# Designing a nanobody against a Clostridioides difficile endonuclease

The target is an endonuclease from Clostridioides difficile, possibly a single domain of it: MYFTYIIRCKDDSLYTGYTSNIVRRMNEHKLGINSKYTRAKGFEKLEVYFVTNTKSNAMKLEYYIKKLTRNKKLSIIKTQVYL

The starting nanobody, numbered sequentially rather than by an antibody scheme, is: EVQLVESGGGLVQPGGSLRLSCAASDYSFSDYQMGWYRQAPGKGREFVAAIIIIDFTDYADSVKGRFTISRDNSKNTVYLQMNSLRAEDTAVYYCAARGGGPGGPYYWGQGTQVTVSS

Co-folded model of the target and the binder:
Amino acid sequence: MYFTYIIRCKDDSLYTGYTSNIVRRMNEHKLGINSKYTRAKGFEKLEVYFVTNTKSNAMKLEYYIKKLTRNKKLSIIKTQVYL
Amino acid sequence: EVQLVESGGGLVQPGGSLRLSCAASDYSFSDYQMGWYRQAPGKGREFVAAIIIIDFTDYADSVKGRFTISRDNSKNTVYLQMNSLRAEDTAVYYCAARGGGPGGPYYWGQGTQVTVSS
């Protein structure tokens, strides 16, 4: 089981990634480890994540989301109820 | 609270087709990742298909090219079109709704029986 996620950084930027372990990865982002992006920008919150069956599909979904405009990413965040 | 009701199961010959429907009671339906799982007798529940966002779908390898998941947000319904059915597809099919939090699906339907036999 794999996860593709969008996080919000302290400078209000959005970052997309994937992981096999969402809890571990969010803790890494909170501590600024293993990510130059969130180390530089600061982790604010996990906005949304999606579950995929395979690593390949998590990577494809990450690529799909990264190509979206900021407004489309915000629309995905607004319409997805996650916690 | 989301309630999910599956329908469209039945008996079908090998090579045949069925369309399963899953109606959701909650108007927040578009806010969930929707999927289908199945459980054959004596086996664990296995993943079949999911629709994650508008045009992004995920399938188990065993059903790729034969099954298609889709959704109609205006009807709060998700569908599973099953073509070229095989005996190995015989199972109870469950609709599931999942939020973005940790863990598996949050809500399950009661299931609908699909039986493929000659």
């Amino acid at each position: 089981m794999y996860f593709t996620y969008i996080i919000r950084c302290k400078d209000d930027s959005l970052y997309t990634g994937y992981t096999s372990n969402i809890v571990r990865r969010m803790n890494e982002h909170k501590l600024g480890i293993n990510s130059k992006y969130t180390r530089a920008k600061g982790f604010e919150k996990l906005e949304v994540y999606f579950v995929t069956n395979t690593k390949s599909n998590a990577m494809k979904l990450e690529y799909y989301i990264k190509k979206l405009t900021r407004n489309k990413k915000l629309s995905i965040i607004k319409t997805q109820v996650y916690l | 609270e989301v309630q999910l009701v599956e329908s469209g199961g039945g008996l079908v010959q090998p090579g045949g087709s069925l369309r399963l429907s899953c109606a959701a009671s909650d108007y927040s339906f578009s806010d969930y990742q929707m999927g289908w799982y199945r459980q054959a007798p004596g086996k664990g529940r296995e993943f079949v298909a999911a629709i994650i966002i508008i045009d992004f779908t995920d399938y188990a390898d065993s059903v790729k090219g034969r099954f298609t998941i889709s959704r109609d947000n205006s009807k709060n319904t998700v569908y599973l079109q099953m073509n070229s059915l095989r005996a190995e597809d015989t199972a109870v099919y469950y609709c599931a709704a999942r939020g973005g939090g940790p863990g598996g699906p949050y809500y399950w339907g009661q299931g609908t029986q699909v039986t493929v036999s000659s």

Every structure and binding effect described here is a computed prediction, not a measurement.

## The binder's three CDR loops

Is the Asp31Glu/Phe56Val variant worth synthesizing if the goal is tighter binding?

Result: No, it is predicted to bind worse. The binder gets a longer acid in CDR1 and loses an aromatic ring in CDR2. Neither this design nor the starting one is placed reliably on the target, so contacts cannot explain the difference. The starting sequence remains the working design.

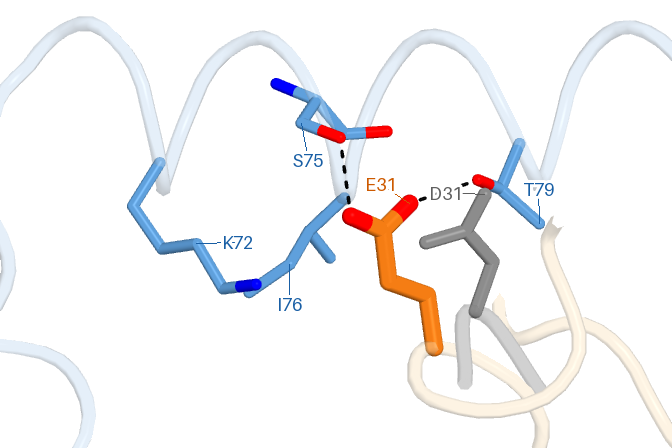
Asp31Glu near target Lys72, Ile76 and Thr79, with the old binder laid onto the new pose (old side chain gray, new one orange, target residues blue). Here and below, any dashes link polar atoms that lie close in one sampled model; the text follows the consensus of the predictions, so the two can differ.

Which better describes Ile52Glu/Thr57Phe/Tyr106Ile: a stronger binder than the working design, or a weaker one?

Result: A weaker one, by prediction, and it is dropped. CDR2 acquires a charge and a ring while CDR3 loses a ring, but the pose is still too uncertain to interpret.

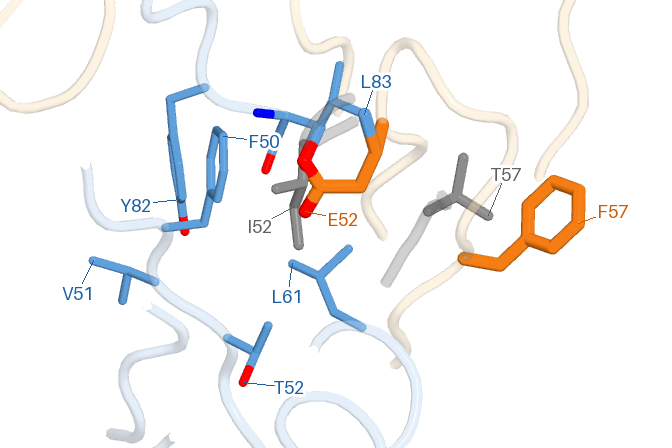
Ile52Glu and Thr57Phe, with target Phe50, Val51, Thr52 and Leu61.

Does Ile53Asp lose or gain affinity?

Result: It loses predicted affinity and is set aside. With no trustworthy pose, this lone substitution only suggests that binder position 53 prefers a hydrophobic side chain to an acid.

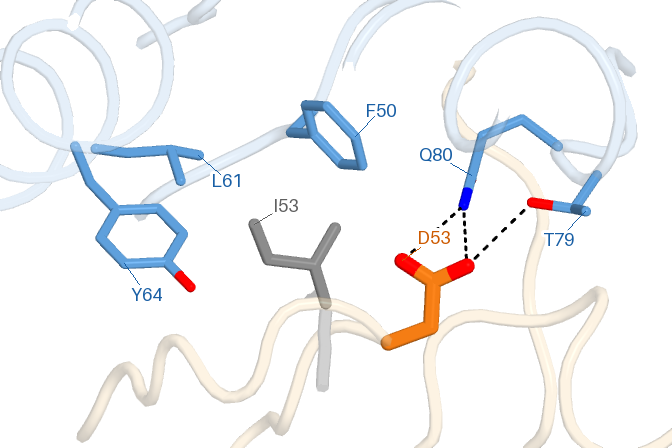
Ile53Asp, with target Phe50, Leu61 and Tyr64.

How does Asp58Asn/Gly100Pro affect affinity?

Result: Computed affinity decreases, so the working design stands. The substitutions remove a charge from CDR2 and stiffen CDR3, and the model again offers no dependable contacts.

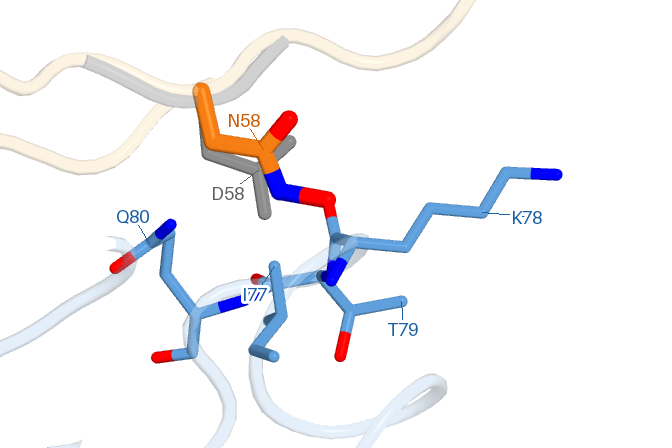
Asp58Asn near target Ile77, Lys78, Thr79 and Gln80, with the old binder laid onto the new pose.

If Asp31Asn/Ile53Leu/Phe56Trp were made, would binding suffer?

Result: Yes, it is expected to suffer, and the design is discarded. CDR1 loses a charge, and CDR2 gets a differently branched side chain and a larger ring. The binding mode stays unresolved, and no single substitution can be blamed.

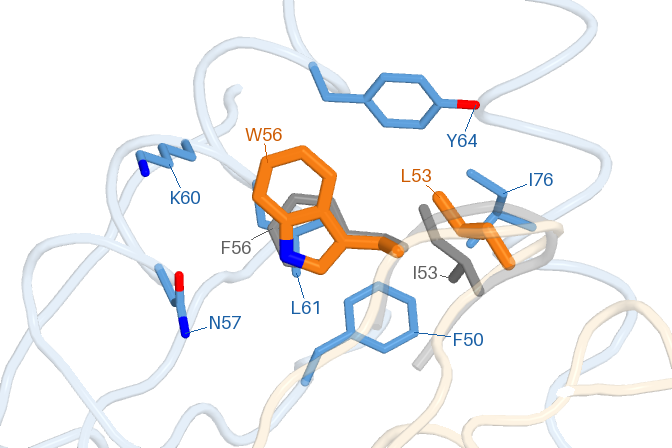
Ile53Leu and Phe56Trp, with target Phe50, Lys60, Leu61, Tyr64 and Ile76.

What is the call on Ile53Leu/Pro105Tyr: keep, cut or indifferent?

Result: Keep; predicted binding improves, and this becomes the working design. A credible pose appears, with Leu53 in CDR2 nestled against target Phe50, Tyr64, Ile65 and Ile76, and Tyr105 in CDR3 resting on target Leu83. Both cover hydrophobic surface, a plausible source of the gain, though the credit cannot be divided.

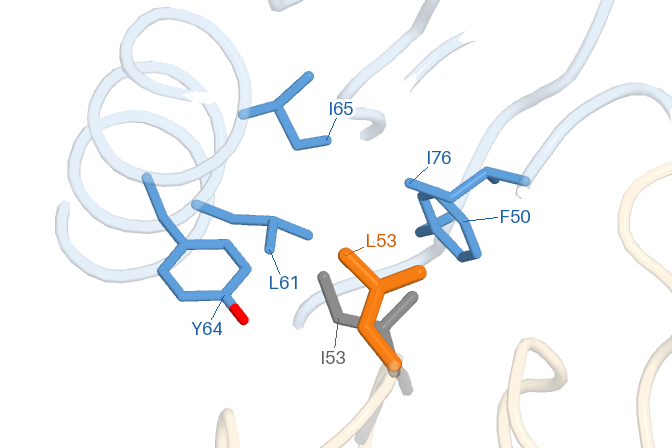
Ile53Leu, with target Phe50, Leu61, Tyr64, Ile65 and Ile76.

## CDR3 and the target's C-terminal tail

Would Gly101Arg be worth making for tighter binding?

Result: Yes, the prediction favors it, and it joins the working design. The binder's Gly101 only grazes target Glu47, Tyr49 and Gln80. Arginine hydrogen-bonds to the backbone of target Ile77 and Gln80 and lies along Gln80, Val81 and Tyr82, while binder Pro102 gains contact with target Glu47. Arginine's reach and hydrogen-bond donors probably suit the exposed carbonyls where the target's helix gives way to its tail.

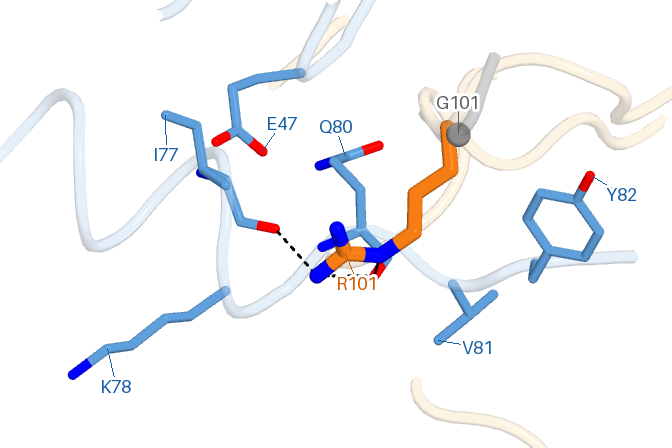
Gly101Arg, with target Glu47, Ile77, Gln80, Val81 and Tyr82.

## Around the target's helices and strand

Is Asp31Met/Leu53Tyr/Arg98Ser a stronger or a weaker binder?

Result: A much weaker one in the model, and it is rejected. The binder's Asp31 sits against target Thr79 and bonds through its backbone to Gln80, whereas methionine only brushes Thr79. Tyr53 trades target Phe50 for Leu68. Ser98 gives up arginine's hydrogen bonds to target Tyr49, and binder Arg101 loses its bonds to the tail. New contacts with target Val51 and Tyr64 apparently cannot make up for these losses.

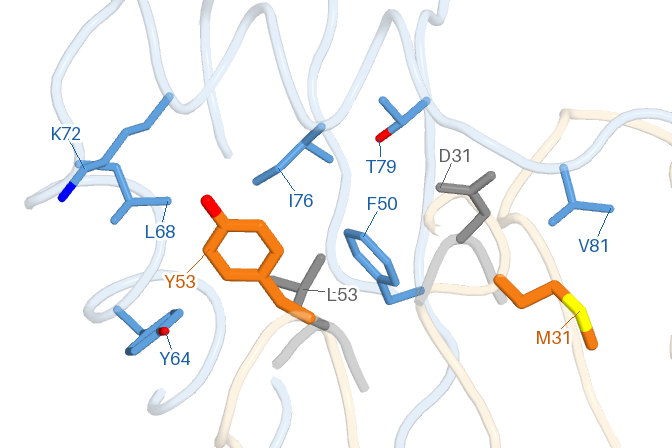
Leu53Tyr and Asp31Met, with target Phe50, Tyr64, Leu68, Ile76 and Thr79.

Does Tyr32Phe/Ile52Val gain or lose affinity against the working design?

Result: It loses a great deal of predicted affinity and is not kept. Without its hydroxyl, binder residue 32 retains target Leu83 but loses Val81. The shorter Val52 still meets target Phe50 but no longer reaches Leu61. Binder Arg101 also loses its bond to target Ile77, suggesting that small trims can loosen the fit some distance away.

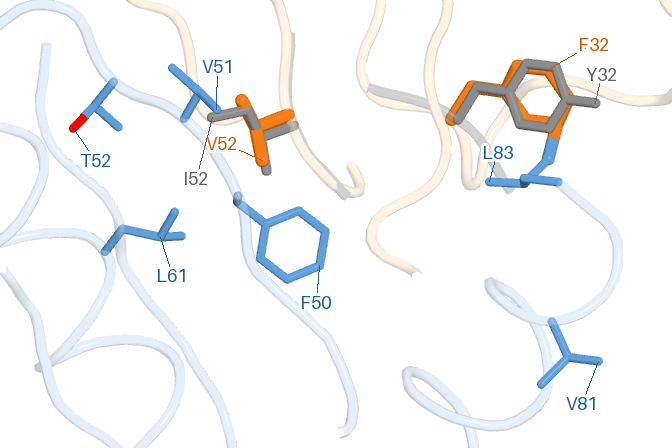
Ile52Val and Tyr32Phe, with target Phe50, Leu61, Val81 and Leu83.

What does Phe56Lys/Gly104Val do to affinity?

Result: Predicted affinity falls sharply, and the working design is unchanged. The binder's Phe56 lies against target Asn57, Lys60 and Leu61, and Gly104 skims target Leu83. After the substitutions, the complex can no longer be modelled with confidence. Lysine may be repelled by target Lys60, or valine may constrain the CDR3 backbone.

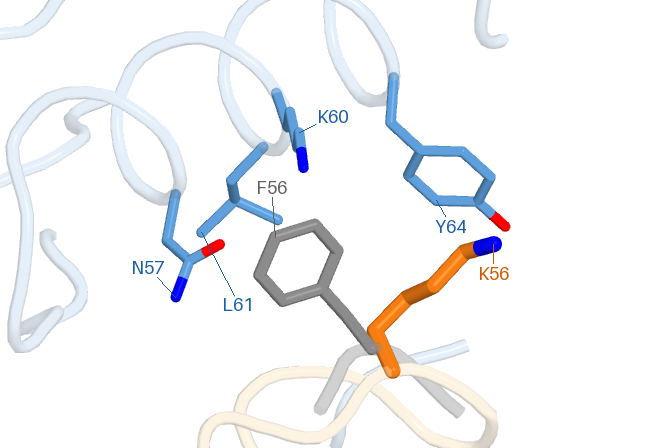
Phe56Lys, with target Asn57, Lys60, Leu61 and Tyr64.

Would binding suffer with Leu53Tyr alone?

Result: Yes, modelled binding suffers, so leucine stays. Tyrosine keeps target Phe50, Tyr64 and Ile76 and adds Leu68, while binder Gln33 and Arg98 settle against target Val51. These added contacts do not explain the decline; perhaps a bulky ring with a hydroxyl fits this patch less well. The larger drop with Asp31Met/Leu53Tyr/Arg98Ser suggests that at least one of its other substitutions also hurts.

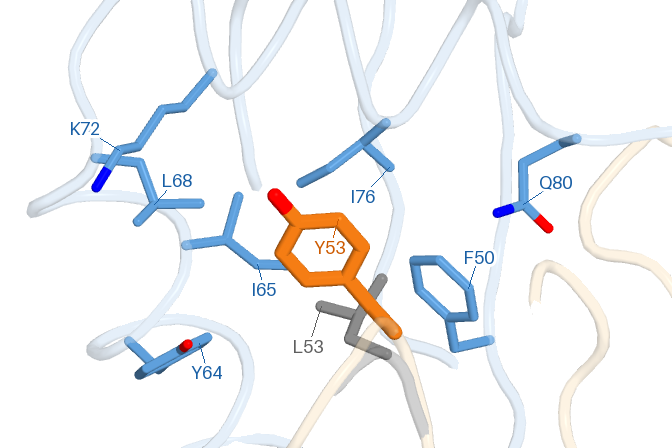
Leu53Tyr, with target Phe50, Tyr64, Leu68 and Ile76.

Should Thr57Asp/Tyr105Phe be kept or cut, or does it make no difference?

Result: Cut; predicted binding is far worse. Binder position 57 makes only glancing contact with target Asn57 either way, but Phe105 loses tyrosine's hold on target Leu83. Binder Asp31 and Tyr32 also lose contacts with target Thr79, Gln80 and Val81. Although binder Leu53 picks up target Leu61, the looser grip on the tail probably matters more.

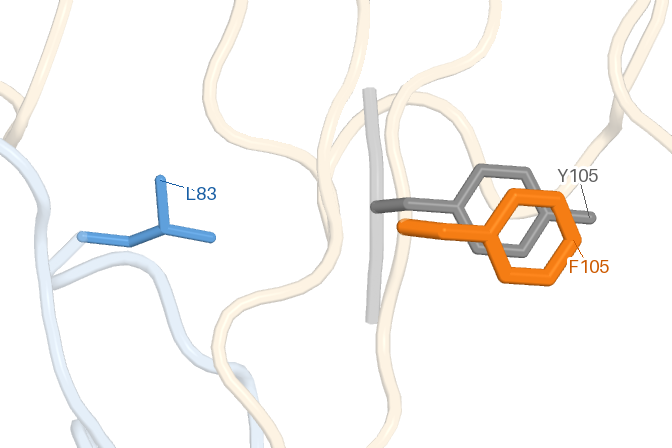
Tyr105Phe, with target Leu83.

Does Asp31Tyr/Gln33Leu merit synthesis as a tighter binder?

Result: No, it is predicted to bind much worse and is abandoned. Tyr31 preserves aspartate's contacts and adds target Ile76, and binder Asp55 bonds to target Tyr64. Leucine, however, cannot make Gln33's hydrogen bond to the backbone of target Val51. Binder Arg98 loses its bond to the backbone of target Tyr49, and contacts with target Asn53 and Val81 go too. The strand's edge seems to need polar partners.

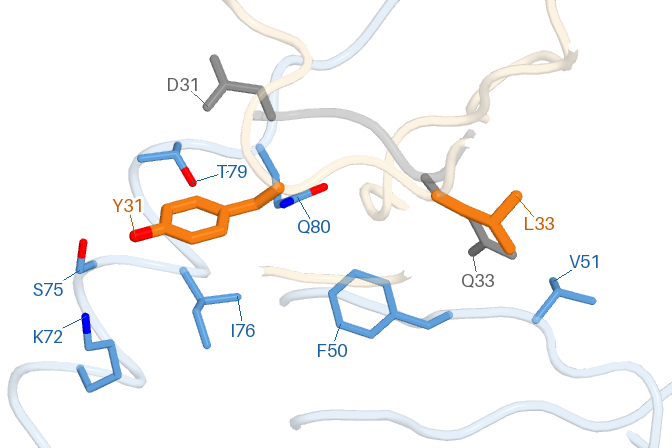
Asp31Tyr and Gln33Leu, with target Val51, Ile76, Thr79 and Gln80.

## Between the target's strand and tail

Is Gly100Pro/Tyr106Asp better described as stronger or weaker than the working design?

Result: Weaker, according to the model, and it is dropped. The backbone of binder Gly100 bonds to target Tyr49 and Gln80, but in this design proline only grazes Tyr49. Asp106 loses tyrosine's faint contact with target Val51, and binder Tyr32 and Arg101 lose part of their hold on the tail. CDR3 appears less well seated, though either substitution could be responsible.

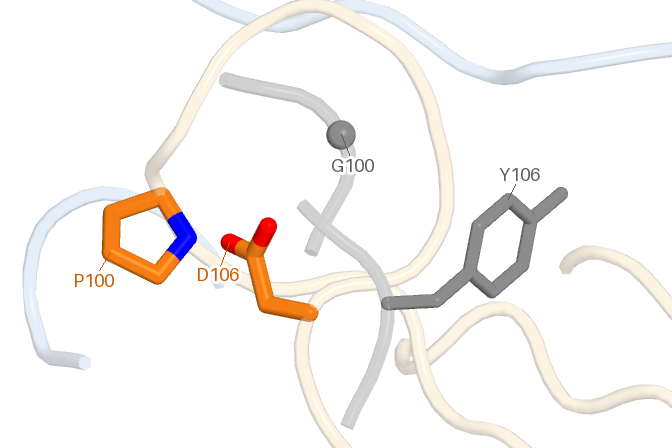
Gly100Pro and Tyr106Asp, with the old binder laid onto the new pose and no target residue close enough to draw.

Is affinity lost or gained with Asp31Ser/Gly100Ala/Gly104Ser?

Result: Neither; predicted affinity is about the same, so the working design stays. Ser31 replaces aspartate's packing against target Thr79 with a bond to its backbone. Ala100 keeps glycine's backbone bonds and adds packing with target Val48, Phe50 and Gln80, while Ser104 only skims target Val81 and Leu83. Small side chains seem tolerated here, but the extra contacts bring no clear benefit.

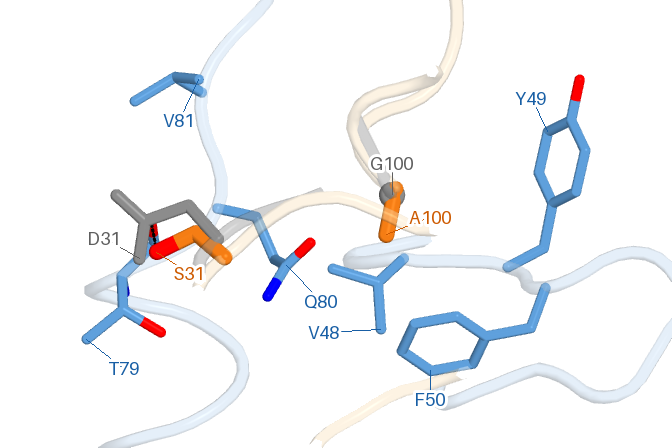
Gly100Ala and Asp31Ser, with target Val48, Tyr49, Phe50, Thr79 and Gln80.

What effect does Asp31Thr/Ile52Tyr/Asp55Trp have on affinity?

Result: Computed affinity decreases greatly, and the design is rejected. Thr31 keeps target Thr79 but loses the bond to Gln80. Tyr52 leaves target Leu61 to lie along Phe50, Val51 and Thr52, bonding to the Val51 backbone. Trp55 leans on target Tyr64, which aspartate hardly reaches. Binder Gln33 gains contacts with the strand, but Phe56 and Pro102 lose target Asn57 and Glu47 respectively. The larger rings may push the loops out of place.

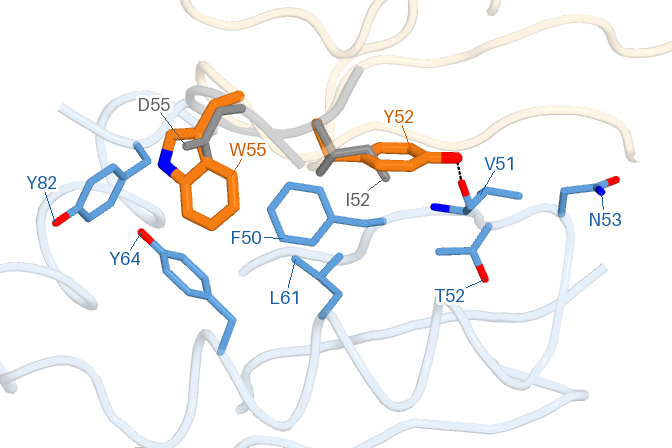
Ile52Tyr and Asp55Trp, with target Phe50, Val51, Thr52, Leu61 and Tyr64.

If Asp31Asn/Gly104Ser were introduced, would binding suffer?

Result: No, it is predicted to improve, and this becomes the working design. Asn31 stays against target Thr79 and bonds to its backbone, giving up the bond to Gln80. Ser104 turns glycine's glancing contact into packing on target Leu83 and hydrogen bonds to the backbone of Val81 and Leu83. Binder Arg98 also gains target Val51. Amide and hydroxyl donors plausibly suit the tail's carbonyls, though both substitutions have appeared in designs with no predicted gain, so context matters.

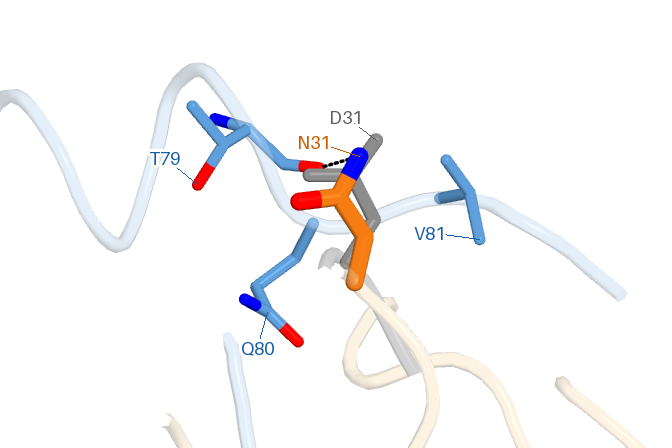
Asp31Asn, with target Thr79, Gln80 and Val81.

Keep, cut or indifferent: where does Leu53Ile/Gly100Ser fall?

Result: Cut; modelled binding worsens. Ile53 keeps target Phe50 and gains Leu61 but loses Tyr64, Ile65 and Ile76, while binder Ile52 shifts from target Leu61 to Thr52. Ser100 adds packing and keeps its backbone bond to target Tyr49, but both it and binder Arg101 lose backbone bonds to target Val81. Binder Pro102 also leaves target Glu47. Leucine's shape may reach the helices better, although the serine could share the blame.

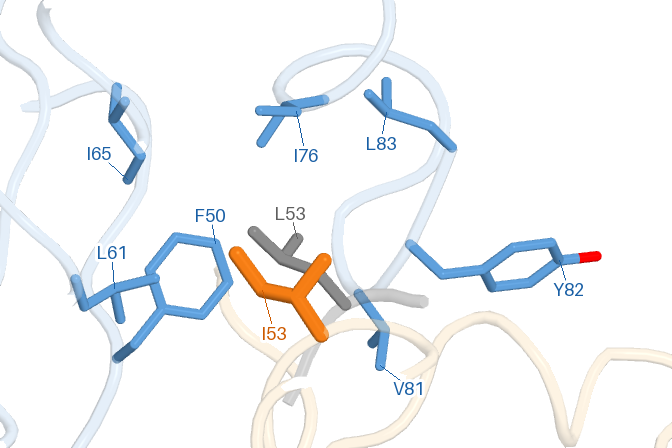
Leu53Ile, with target Phe50, Leu61, Ile65 and Ile76.

Is Gln33Arg/Gly100Pro/Tyr106Glu worth synthesizing for tighter binding?

Result: Yes, it is predicted to bind better, and it becomes the working design. Arg33 preserves glutamine's bond to the backbone of target Val51. Pro100 loses glycine's bond to target Val81 but keeps the one to Tyr49 and fits among Val48, Phe50, Ile76 and Thr79. Glu106 loses tyrosine's slight touch on target Val51.

The pose shifts, bringing binder Val2, Tyr27 and Ser28 onto target Tyr82. Binder Asn31 loses its bond to the backbone of target Thr79, and Tyr32 leaves target Val81 and Leu83. Proline's ring may fill a hydrophobic hollow in this pose, but two earlier designs with Gly100Pro fare worse, so the gain belongs to the combination.

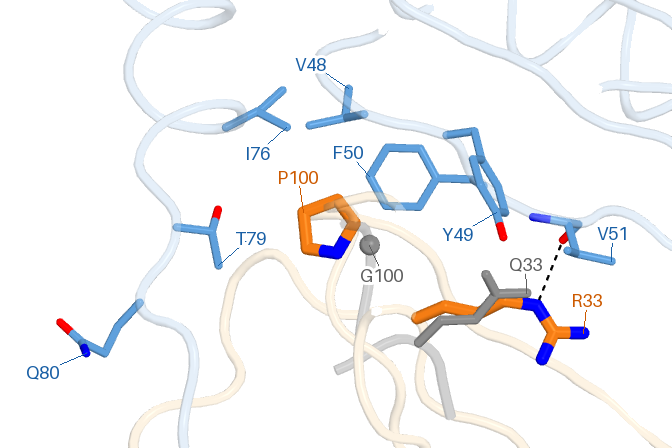
Gly100Pro and Gln33Arg, with target Val48, Tyr49, Phe50, Val51, Ile76 and Thr79.

## The whole interface

The best design carries Asp31Asn/Gln33Arg/Ile53Leu/Gly100Pro/Gly101Arg/Gly104Ser/Pro105Tyr/Tyr106Glu. It has a confidently modelled interface and is predicted to bind far better than the start.

Its sequence is: EVQLVESGGGLVQPGGSLRLSCAASDYSFSNYRMGWYRQAPGKGREFVAAIILIDFTDYADSVKGRFTISRDNSKNTVYLQMNSLRAEDTAVYYCAARGPRPGSYEYWGQGTQVTVSS

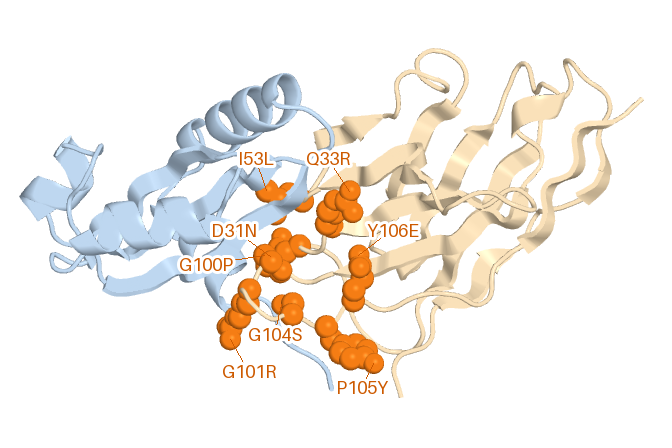
The final complex, with the target pale blue, the binder pale orange and the side chains that differ from the start as orange spheres.

What does this target want from a binder?

The predictions favor hydrophobic cover for the patch formed by target Phe50, Leu61, Tyr64 and Ile76. Binder Ile52, Leu53 and Phe56 supply it, with Pro100 contributing in the final pose. At the rim, binder Asp55 hydrogen-bonds to target Tyr64, and Asp58 to target Asn53 and Asn57.

Along the target's strand, they favor hydrogen-bonding partners: glutamine or arginine at binder position 33 for the Val51 backbone, and binder Arg98 and the backbone of position 100 for Tyr49.

Around the target's tail, they favor polar donors and aromatic rings. Binder Arg101, the only substitution to improve predicted binding on its own, bonds to the backbone of target Ile77. Binder Asn31 and Tyr32 bond to target Thr79 and Gln80, while Tyr27, Phe29, Tyr32 and Tyr107 gather around target Tyr82. Binder Ser104 and Tyr105 each arrive in a favored design but make no steady contact in the final pose.

The predictions disfavor aspartate or tyrosine at binder position 53. With less certainty, since these substitutions come in combinations, they also disfavor replacing binder Ile52 or Phe56, stripping the hydroxyl from Tyr32, or removing the hydrogen-bonding side chains at 33 and 98. Added bulk and extra contacts do not by themselves improve predicted binding, particularly when bonds to the target's backbone are lost along the way.